User: The target is a type II toxin-antitoxin system RelE/ParE family toxin from Chryseobacterium: MQERQAVVISEDVLDYLAELSYVLFKNGYFDYFENALNYVDDIYNDIFRYIYIAKRIKVHAKHRDFGDFYFVIKTNRRTAWHIYFIEKDKIYYITKILNNHLETARFLNM

The starting nanobody, numbered sequentially along its chain: QVQLQESGGGLVQAGGSLRLSCAASGSDVSNYRMGWYRQAPGKQREFVAISWGRLIVSAGSVKGRFTISRDNAKNTVYLQMNSLEPEDTAVYYCNVRIDKVNYWGQGTQVTVSA

The predicted pose of the binder on its target:
């Protein structure tokens, strides 16, 4: 039985995910709050799945505070989530999450 | 495969309190969304409270009266139910969502009498 490397999600990412469902519902992306919760829960679970198999992409030098690499989770045709991480002592640390549509992604993709 | 066991239901007078427990076995559920749902006779099952990481969400009808909490060391989720009303009478179900699949307990009856 192969052992997978541990994945640790930073407190900042956990806080972002916890608030994201409220933001999505309040801004009208979902008619029902439970649908916003399911959407965020799916992203959270996909982090643990895709970090072992997704193509890792090197982070731009100007954004090294985000992490060393990222991978992408596409939730629909128009929305892609960038999951930033570092690998240290055979542990993956999830350090930042951004998408390609939200204000934070546009302002932080420098 | 995960299994969920609810306990703590029963008969209580209006204004009273109950604490429901849901113990999970077969899988560590610490990182998964767990919650409580309820179903009154003739009605659709509705969410009551959900716990996911730091996120806690309650249905409007129970906000301020019901509190969900977790003990990850015991692999258990709780529902503290205060100021119970006859309209809270239902079967209460524990739920965990693992890899987009919902798992349910068998339910525990809560009956609130006037």
């Amino acid at each position: 039985m192969q052992e997978r490397q541990a994945v640790v999600i930073s407190e900042d990412v956990l806080d972002y995910l916890a608030e994201l469902s409220y933001v999505l519902f309040k801004n009208g992306y979902f008619d029902y709050f439970e649908n916003a919760l399911n959407y965020v829960d799916d992203i959270y679970n996909d982090i643990f799945r895709y970090i072992y198999i997704a193509k890792r992409i090197k982070v731009h030098a100007k954004h090294r505070d985000f992490g060393d690499f990222y991978f992408v989770i596409k939730t629909n045709r128009r929305t892609a989530w960038h999951i930033y991480f570092i690998e240290k002592d055979k542990i993956y640390y999830i350090t930042k999450i951004l998408n390609n549509h939200l204000e934070t992604a546009r302002f932080l993709n420098m | 495969q995960v299994q969920l066991q609810e306990s703590g239901g029963g008969l209580v007078q209006a204004g009273g309190s109950l604490r429901l427990s849901c113990a999970a076995s077969g899988s560590d559920v610490s990182n998964y969304r767990m919650g409580w749902y309820r179903q009154a006779p003739g009605k659709q099952r509705e969410f009551v409270a959900i716990s996911w990481g730091r996120l806690i969400v309650s249905a409007g009808s129970v906000k301020g009266r019901f509190t969900i909490s977790r003990d990850n060391a015991k692999n258990t989720v709780y529902l503290q139910m205060n100021s119970l009303e006859p309209e809270d009478t239902a079967v209460y179900y524990c739920n965990v969502r693992i890899d987009k699949v919902n798992y349910w307990g068998q339910g525990t009856q809560v009956t609130v009498s006037a």

All structures and binding outcomes here are predicted from modeled complexes, not measured.

The binder's Y32 grazes target N45, while its CDR1 neighbor R33 hydrogen-bonds to target N38 and rests against D41. Does Y32->A with R33->K weaken the interaction?

Expert: No, the predicted interaction is essentially unaffected. The mutant has no reliable pose, however, so this is weak evidence that either residue is dispensable. The starting design remains the reference.

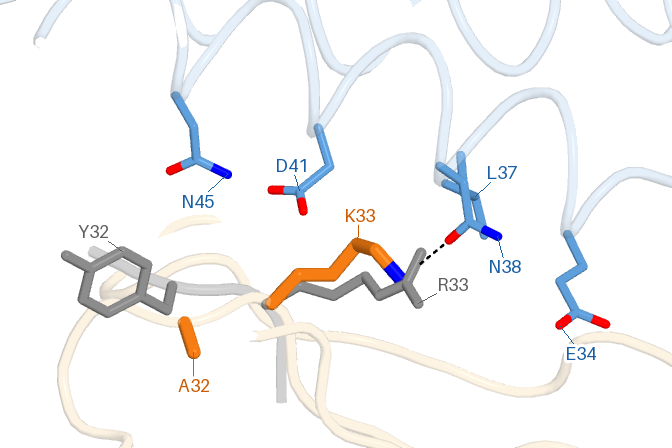
Y32->A and R33->K near target E34, L37, N38, D41 and N45, with old side chains gray, new ones orange and target residues blue. The close-ups each come from a single predicted structure, whose polar contacts are dashed; only those that persist from model to model count as bonds in the text.

User: In the binder's CDR2, L55 touches target A18 and I56 has no steady partner. Sort L55->V with I56->L into one of three bins: stronger binder, weaker binder or no change.

Expert: No change is predicted. V55 meets target L14, D15 and A18, while L56 also lacks a steady partner. Touching more residues does not by itself improve a design, and the pair is dropped.

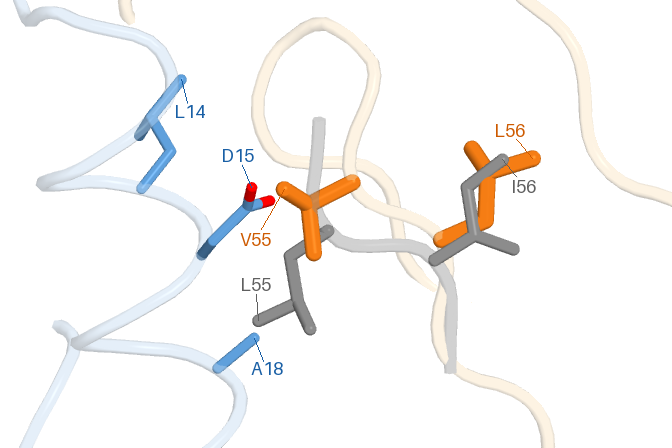
L55->V and I56->L near target L14, D15 and A18, with the old binder laid onto the new pose.

User: The binder's G53, also in CDR2, makes no lasting target contact. Is G53->A likely to harm binding?

Expert: No, it is predicted to be neutral. The added methyl only brushes target Y44, probably too lightly to matter. Glycine stays.

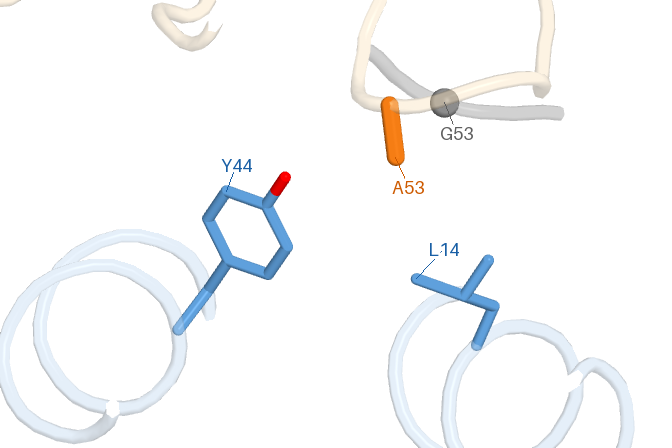
G53->A beside target L14 and Y44.

User: Does L55->I alone, where the binder's leucine rests on target A18, sacrifice binding strength?

Expert: No, predicted strength improves. I55 keeps A18 and adds target L14. Isoleucine may fit this nonpolar helix surface better, offering leucine's bulk in a different shape. This mutant becomes the reference.

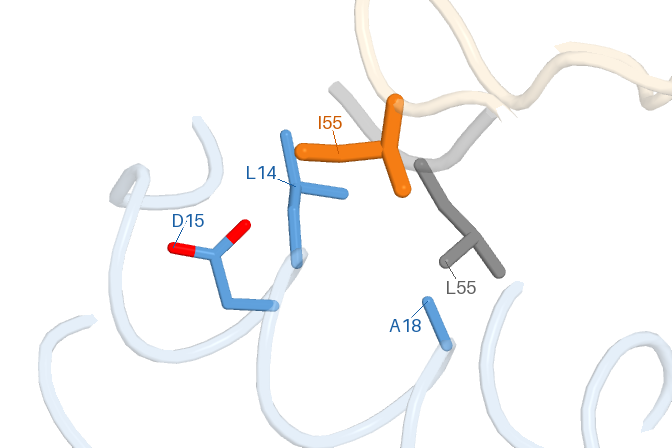
L55->I near target L14, D15 and A18, with the old binder laid onto the new pose.

User: The binder's V57 in CDR2 now sits against target A18, F33 and L37, and its Y32 still skims N45. Does Y32->V with V57->A weaken the interaction?

Expert: Yes, the predicted interaction weakens greatly, and no dependable pose emerges. Shrinking V57 could leave a gap on a hydrophobic patch, though the two replacements cannot be separated. Neither is kept.

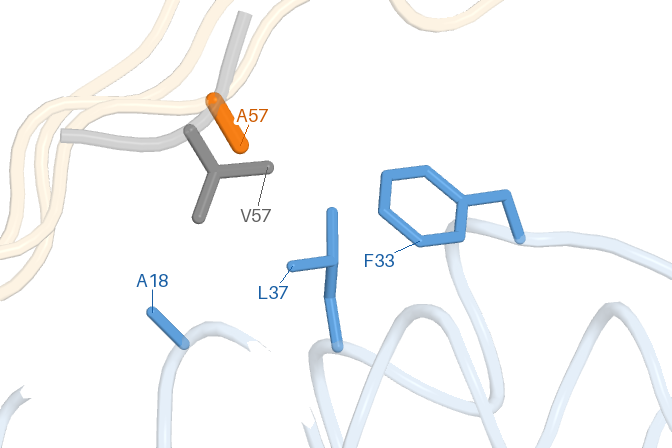
V57->A beside target A18, F33 and L37.

User: The binder's R97 in CDR3 forms salt bridges with target D41 and D42, and lies against N38, hydrogen-bonding to its backbone. Which bin does R97->H fall in: stronger, weaker or no change?

Expert: A much weaker binder is predicted, with no trustworthy pose. Histidine is shorter and mostly uncharged, so it probably cannot bridge the two aspartates. Arginine stays.

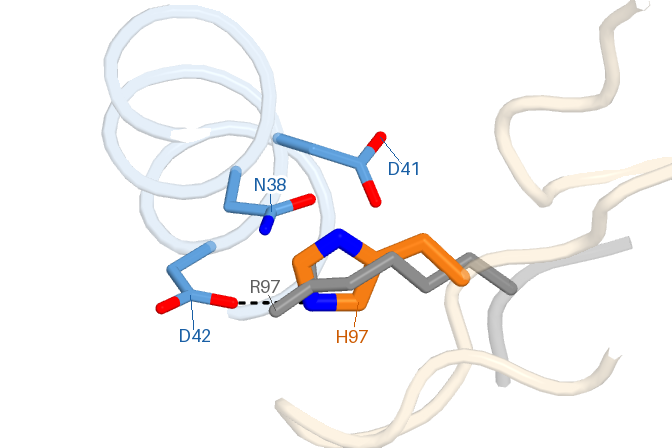
R97->H near target N38, D41 and D42.

User: The binder's W52 in CDR2 presses against target V40, D41 and Y44 and hydrogen-bonds to D41. Is W52->N likely to be harmful?

Expert: No, it is predicted to be highly beneficial. N52 retains only the Y44 contact. Elsewhere, binder R33 gains a salt bridge to target E34, while the bridges from binder R54 to target E11 and binder D99 to target R49 disappear. The bulky indole may have kept the binder from settling against the helix. This mutant is the new reference.

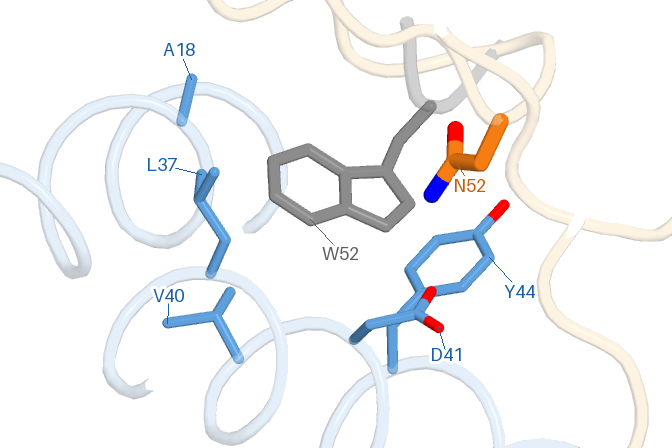
W52->N among target A18, L37, V40, D41 and Y44.

User: In this reference, binder R97 still pairs with target D41 and D42 and hydrogen-bonds to N38. Does R97->L sacrifice strength?

Expert: Yes, a great deal of predicted strength is lost, and the pose becomes uncertain. Leucine offers neither charge nor hydrogen bonds, which likely leaves this acidic spot without a partner. The reference stands.

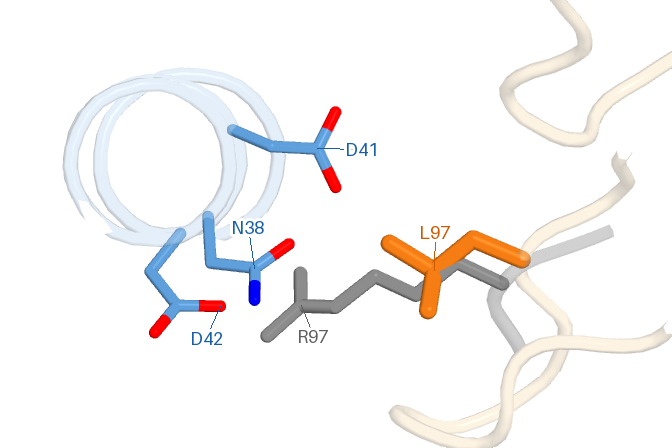
R97->L near target N38, D41 and D42.

User: The binder's D99 in CDR3 now makes only glancing contact with target R49. Does D99->L weaken the interaction?

Expert: Yes, it weakens the predicted interaction. L99 finds no steady partner. So faint a contact hardly explains the drop, although aspartate might attract R49 from a distance or help shape the loop. D99 is retained.

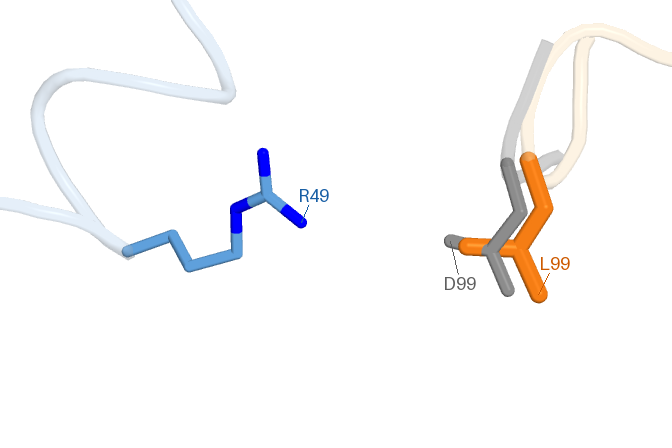
D99->L near target R49.

User: Take binder R97 again, with its bonds to target N38, D41 and D42. Is R97->K stronger, weaker or unchanged?

Expert: Much weaker, by prediction, and again without a reliable pose. Lysine keeps the positive charge, so charge alone seems insufficient. Arginine's longer reach and flat guanidinium group probably let it engage several partners at once, and it stays.

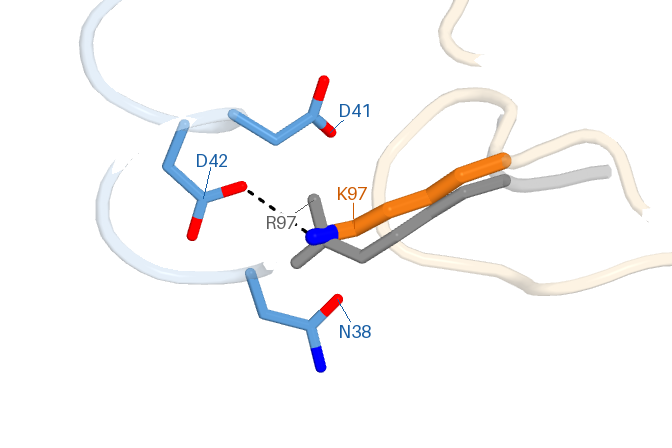
R97->K near target N38, D41 and D42.

User: Binder R33 forms a salt bridge with target E34, hydrogen-bonds to N38 and the L37 backbone, and leans on D41. Is R33->D likely to be harmful?

Expert: Yes, it is predicted to be very harmful, and no pose is convincing. A short, negative side chain would lose the salt bridge and likely repel target E34 and D41. The replacement is dropped.

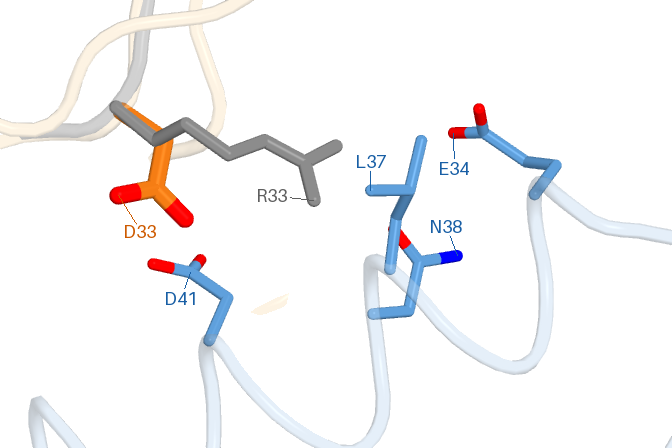
R33->D near target E34, L37, N38 and D41, with the mutant laid onto the earlier design's pose.

User: The binder's R54 in CDR2 rests on target L14, and its R97 holds N38, D41 and D42. Does R54->W with R97->Y sacrifice strength?

Expert: Yes, predicted strength falls sharply, leaving no dependable pose. Given the single replacements at 97, losing that arginine could account for the whole drop, so this says little about tryptophan at 54. Neither is carried forward.

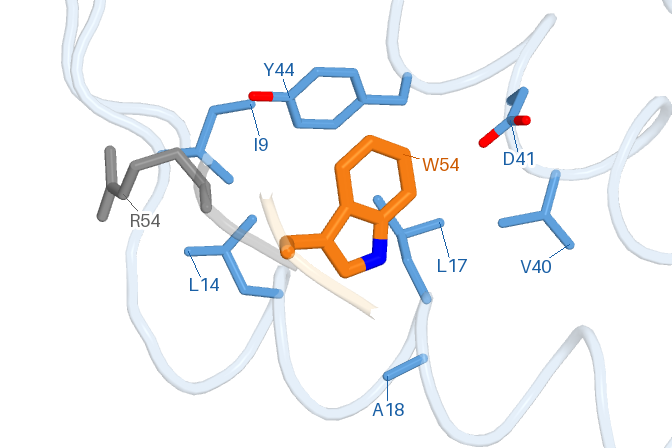
R54->W among target I9, L14, L17, A18 and Y44.

User: Binder R54 touches target L14, and binder I55 touches L14, L17, A18 and Y44. Does R54->M with I55->L weaken the interaction?

Expert: No, the predicted interaction tightens. M54 nestles against target I9, L14 and F48 and makes a backbone hydrogen bond with Y44, while L55 keeps A18 and Y44. Binder N52 gains hydrogen bonds to target D41 and N45, plus a backbone one with Y44, though binder R33 loses its bond to the L37 backbone.

Flexible, nonpolar methionine plausibly suits this hydrophobic patch better than a charged arginine, but the gain belongs to the pair. Both enter the reference, restoring the original leucine at 55.

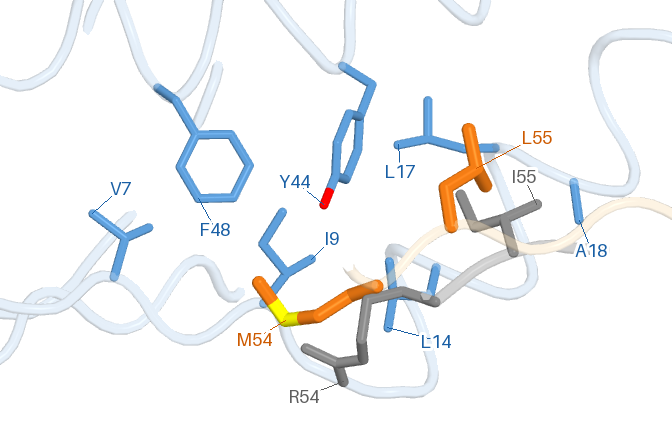
R54->M and I55->L among target V7, I9, L14, L17, A18, Y44 and F48.

User: Binder V57 contacts target A18, Y22 and L37, and binder N102 in CDR3 just reaches E34. How would you sort V57->I with N102->E: stronger, weaker or no change?

Expert: No change is predicted. I57 keeps the same partners. E102 puts a negative charge near target E34, which loses its contacts with binder R33 and framework Y37. Repulsion may explain that, but the contacts do not show why it costs so little. The reference stands.

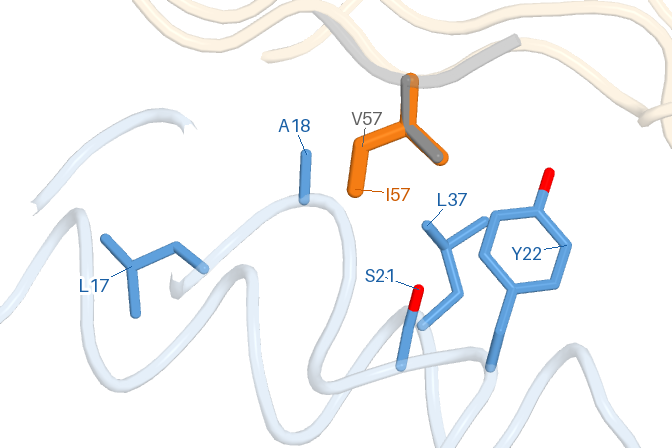
V57->I near target L17, A18, S21, Y22 and L37.

User: Binder R33 engages target E34, N38 and D41, while binder L55 lies on A18 and Y44. Is R33->N with L55->V likely to be harmful?

Expert: Yes, the prediction is serious harm, with no reliable pose. Valine at 55 was tolerated in an earlier background, so suspicion falls on losing arginine's reach and charge, although this mutant does not isolate that. Both are dropped.

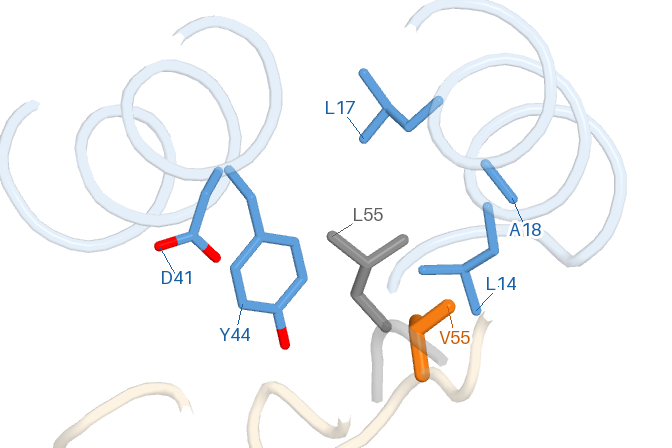
L55->V near target L14, L17, A18, D41 and Y44, with the mutant laid onto the earlier design's pose.

User: Binder N52 hydrogen-bonds to target D41, N45 and, through the backbone, Y44, which it also rests against. Binder A59 in CDR2 grazes target Y22. Does N52->D with A59->E sacrifice strength?

Expert: No, predicted strength is preserved. D52 keeps the bonds to Y44 and N45 but sets its charge beside target D41. Binder R33 loses its contact with D41, and binder R97 its D41 salt bridge and packing against N38. Meanwhile, E59 adds a backbone hydrogen bond with target Y22, and binder M54 and L55 pick up target Y44 and L17, respectively. Gains and losses may cancel, and the reference is unchanged.

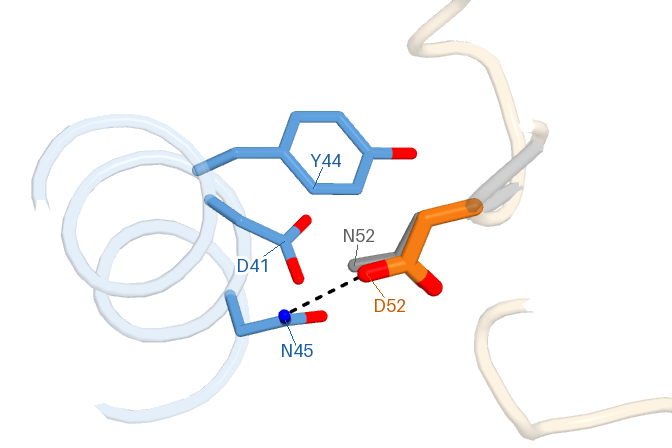
N52->D beside target D41, Y44 and N45.

User: Does V57->I alone, at the binder valine touching target A18, Y22 and L37, weaken the interaction?

Expert: No, the predicted interaction is essentially unaffected. I57 holds A18 and L37 but not Y22. The patch seems to accept an extra carbon without rewarding it, so valine stays.

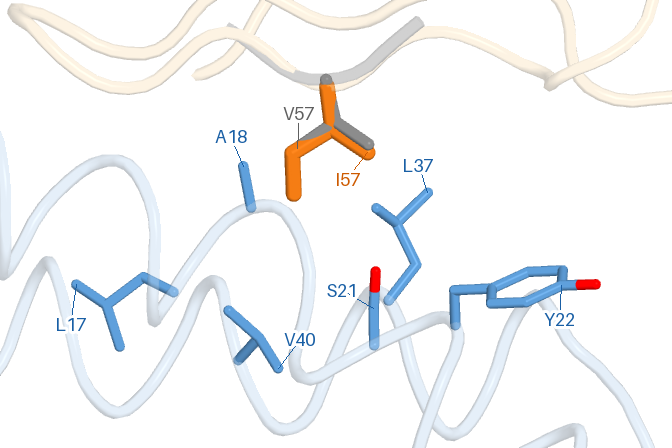
V57->I among target L17, A18, S21, Y22, L37 and V40.

User: Binder K100 in CDR3 forms a salt bridge with target D42. Which bin fits K100->R together with V57->I, at that same A18, Y22 and L37 patch?

Expert: No change is predicted. R100 keeps the salt bridge, and I57 again touches A18 and L37. Unlike position 97, this one appears content with either positive side chain. The reference stands.

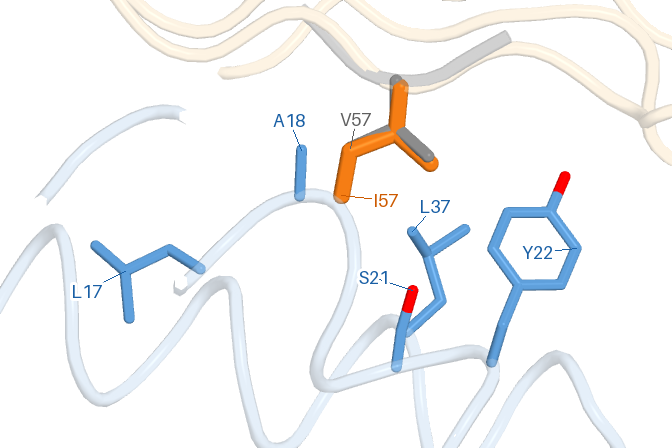
V57->I near target L17, A18, S21, Y22 and L37.

User: Which design comes out best, and what does this target want from a binder?

Expert: The best differs from the start by W52->N and R54->M. It has a confidently modeled interface and is predicted to bind far better: QVQLQESGGGLVQAGGSLRLSCAASGSDVSNYRMGWYRQAPGKQREFVAISNGMLIVSAGSVKGRFTISRDNAKNTVYLQMNSLEPEDTAVYYCNVRIDKVNYWGQGTQVTVSA

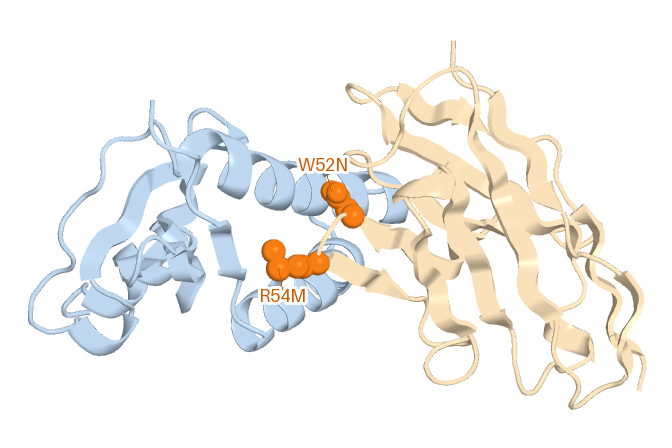
The whole final complex, with the target pale blue, the binder pale orange and the side chains that differ from the start as orange spheres.

The predictions favor positive side chains facing the target's acidic helix. Binder R97 bridges target D41 and D42 and tolerates none of the replacements tried, even lysine. Binder R33 engages target E34, N38 and D41, and either lysine or arginine at binder position 100 pairs with D42.

In CDR2, they favor a small polar residue at 52, beside target D41, Y44 and N45, followed by medium-sized hydrophobic ones. Binder M54 covers target I9, L14 and F48, leucine or isoleucine at 55 covers A18 and Y44, and valine or isoleucine at 57 covers A18 and L37. Binder I50 and framework F47 also meet target L37, and framework Y37 bonds to E34, though these three go untested.

The predictions argue against replacing the binder's R97, putting aspartate at 33, tryptophan at 52 or leucine at 99. Shortening 33 to asparagine or 57 to alanine also looks risky, although each appears only alongside another replacement.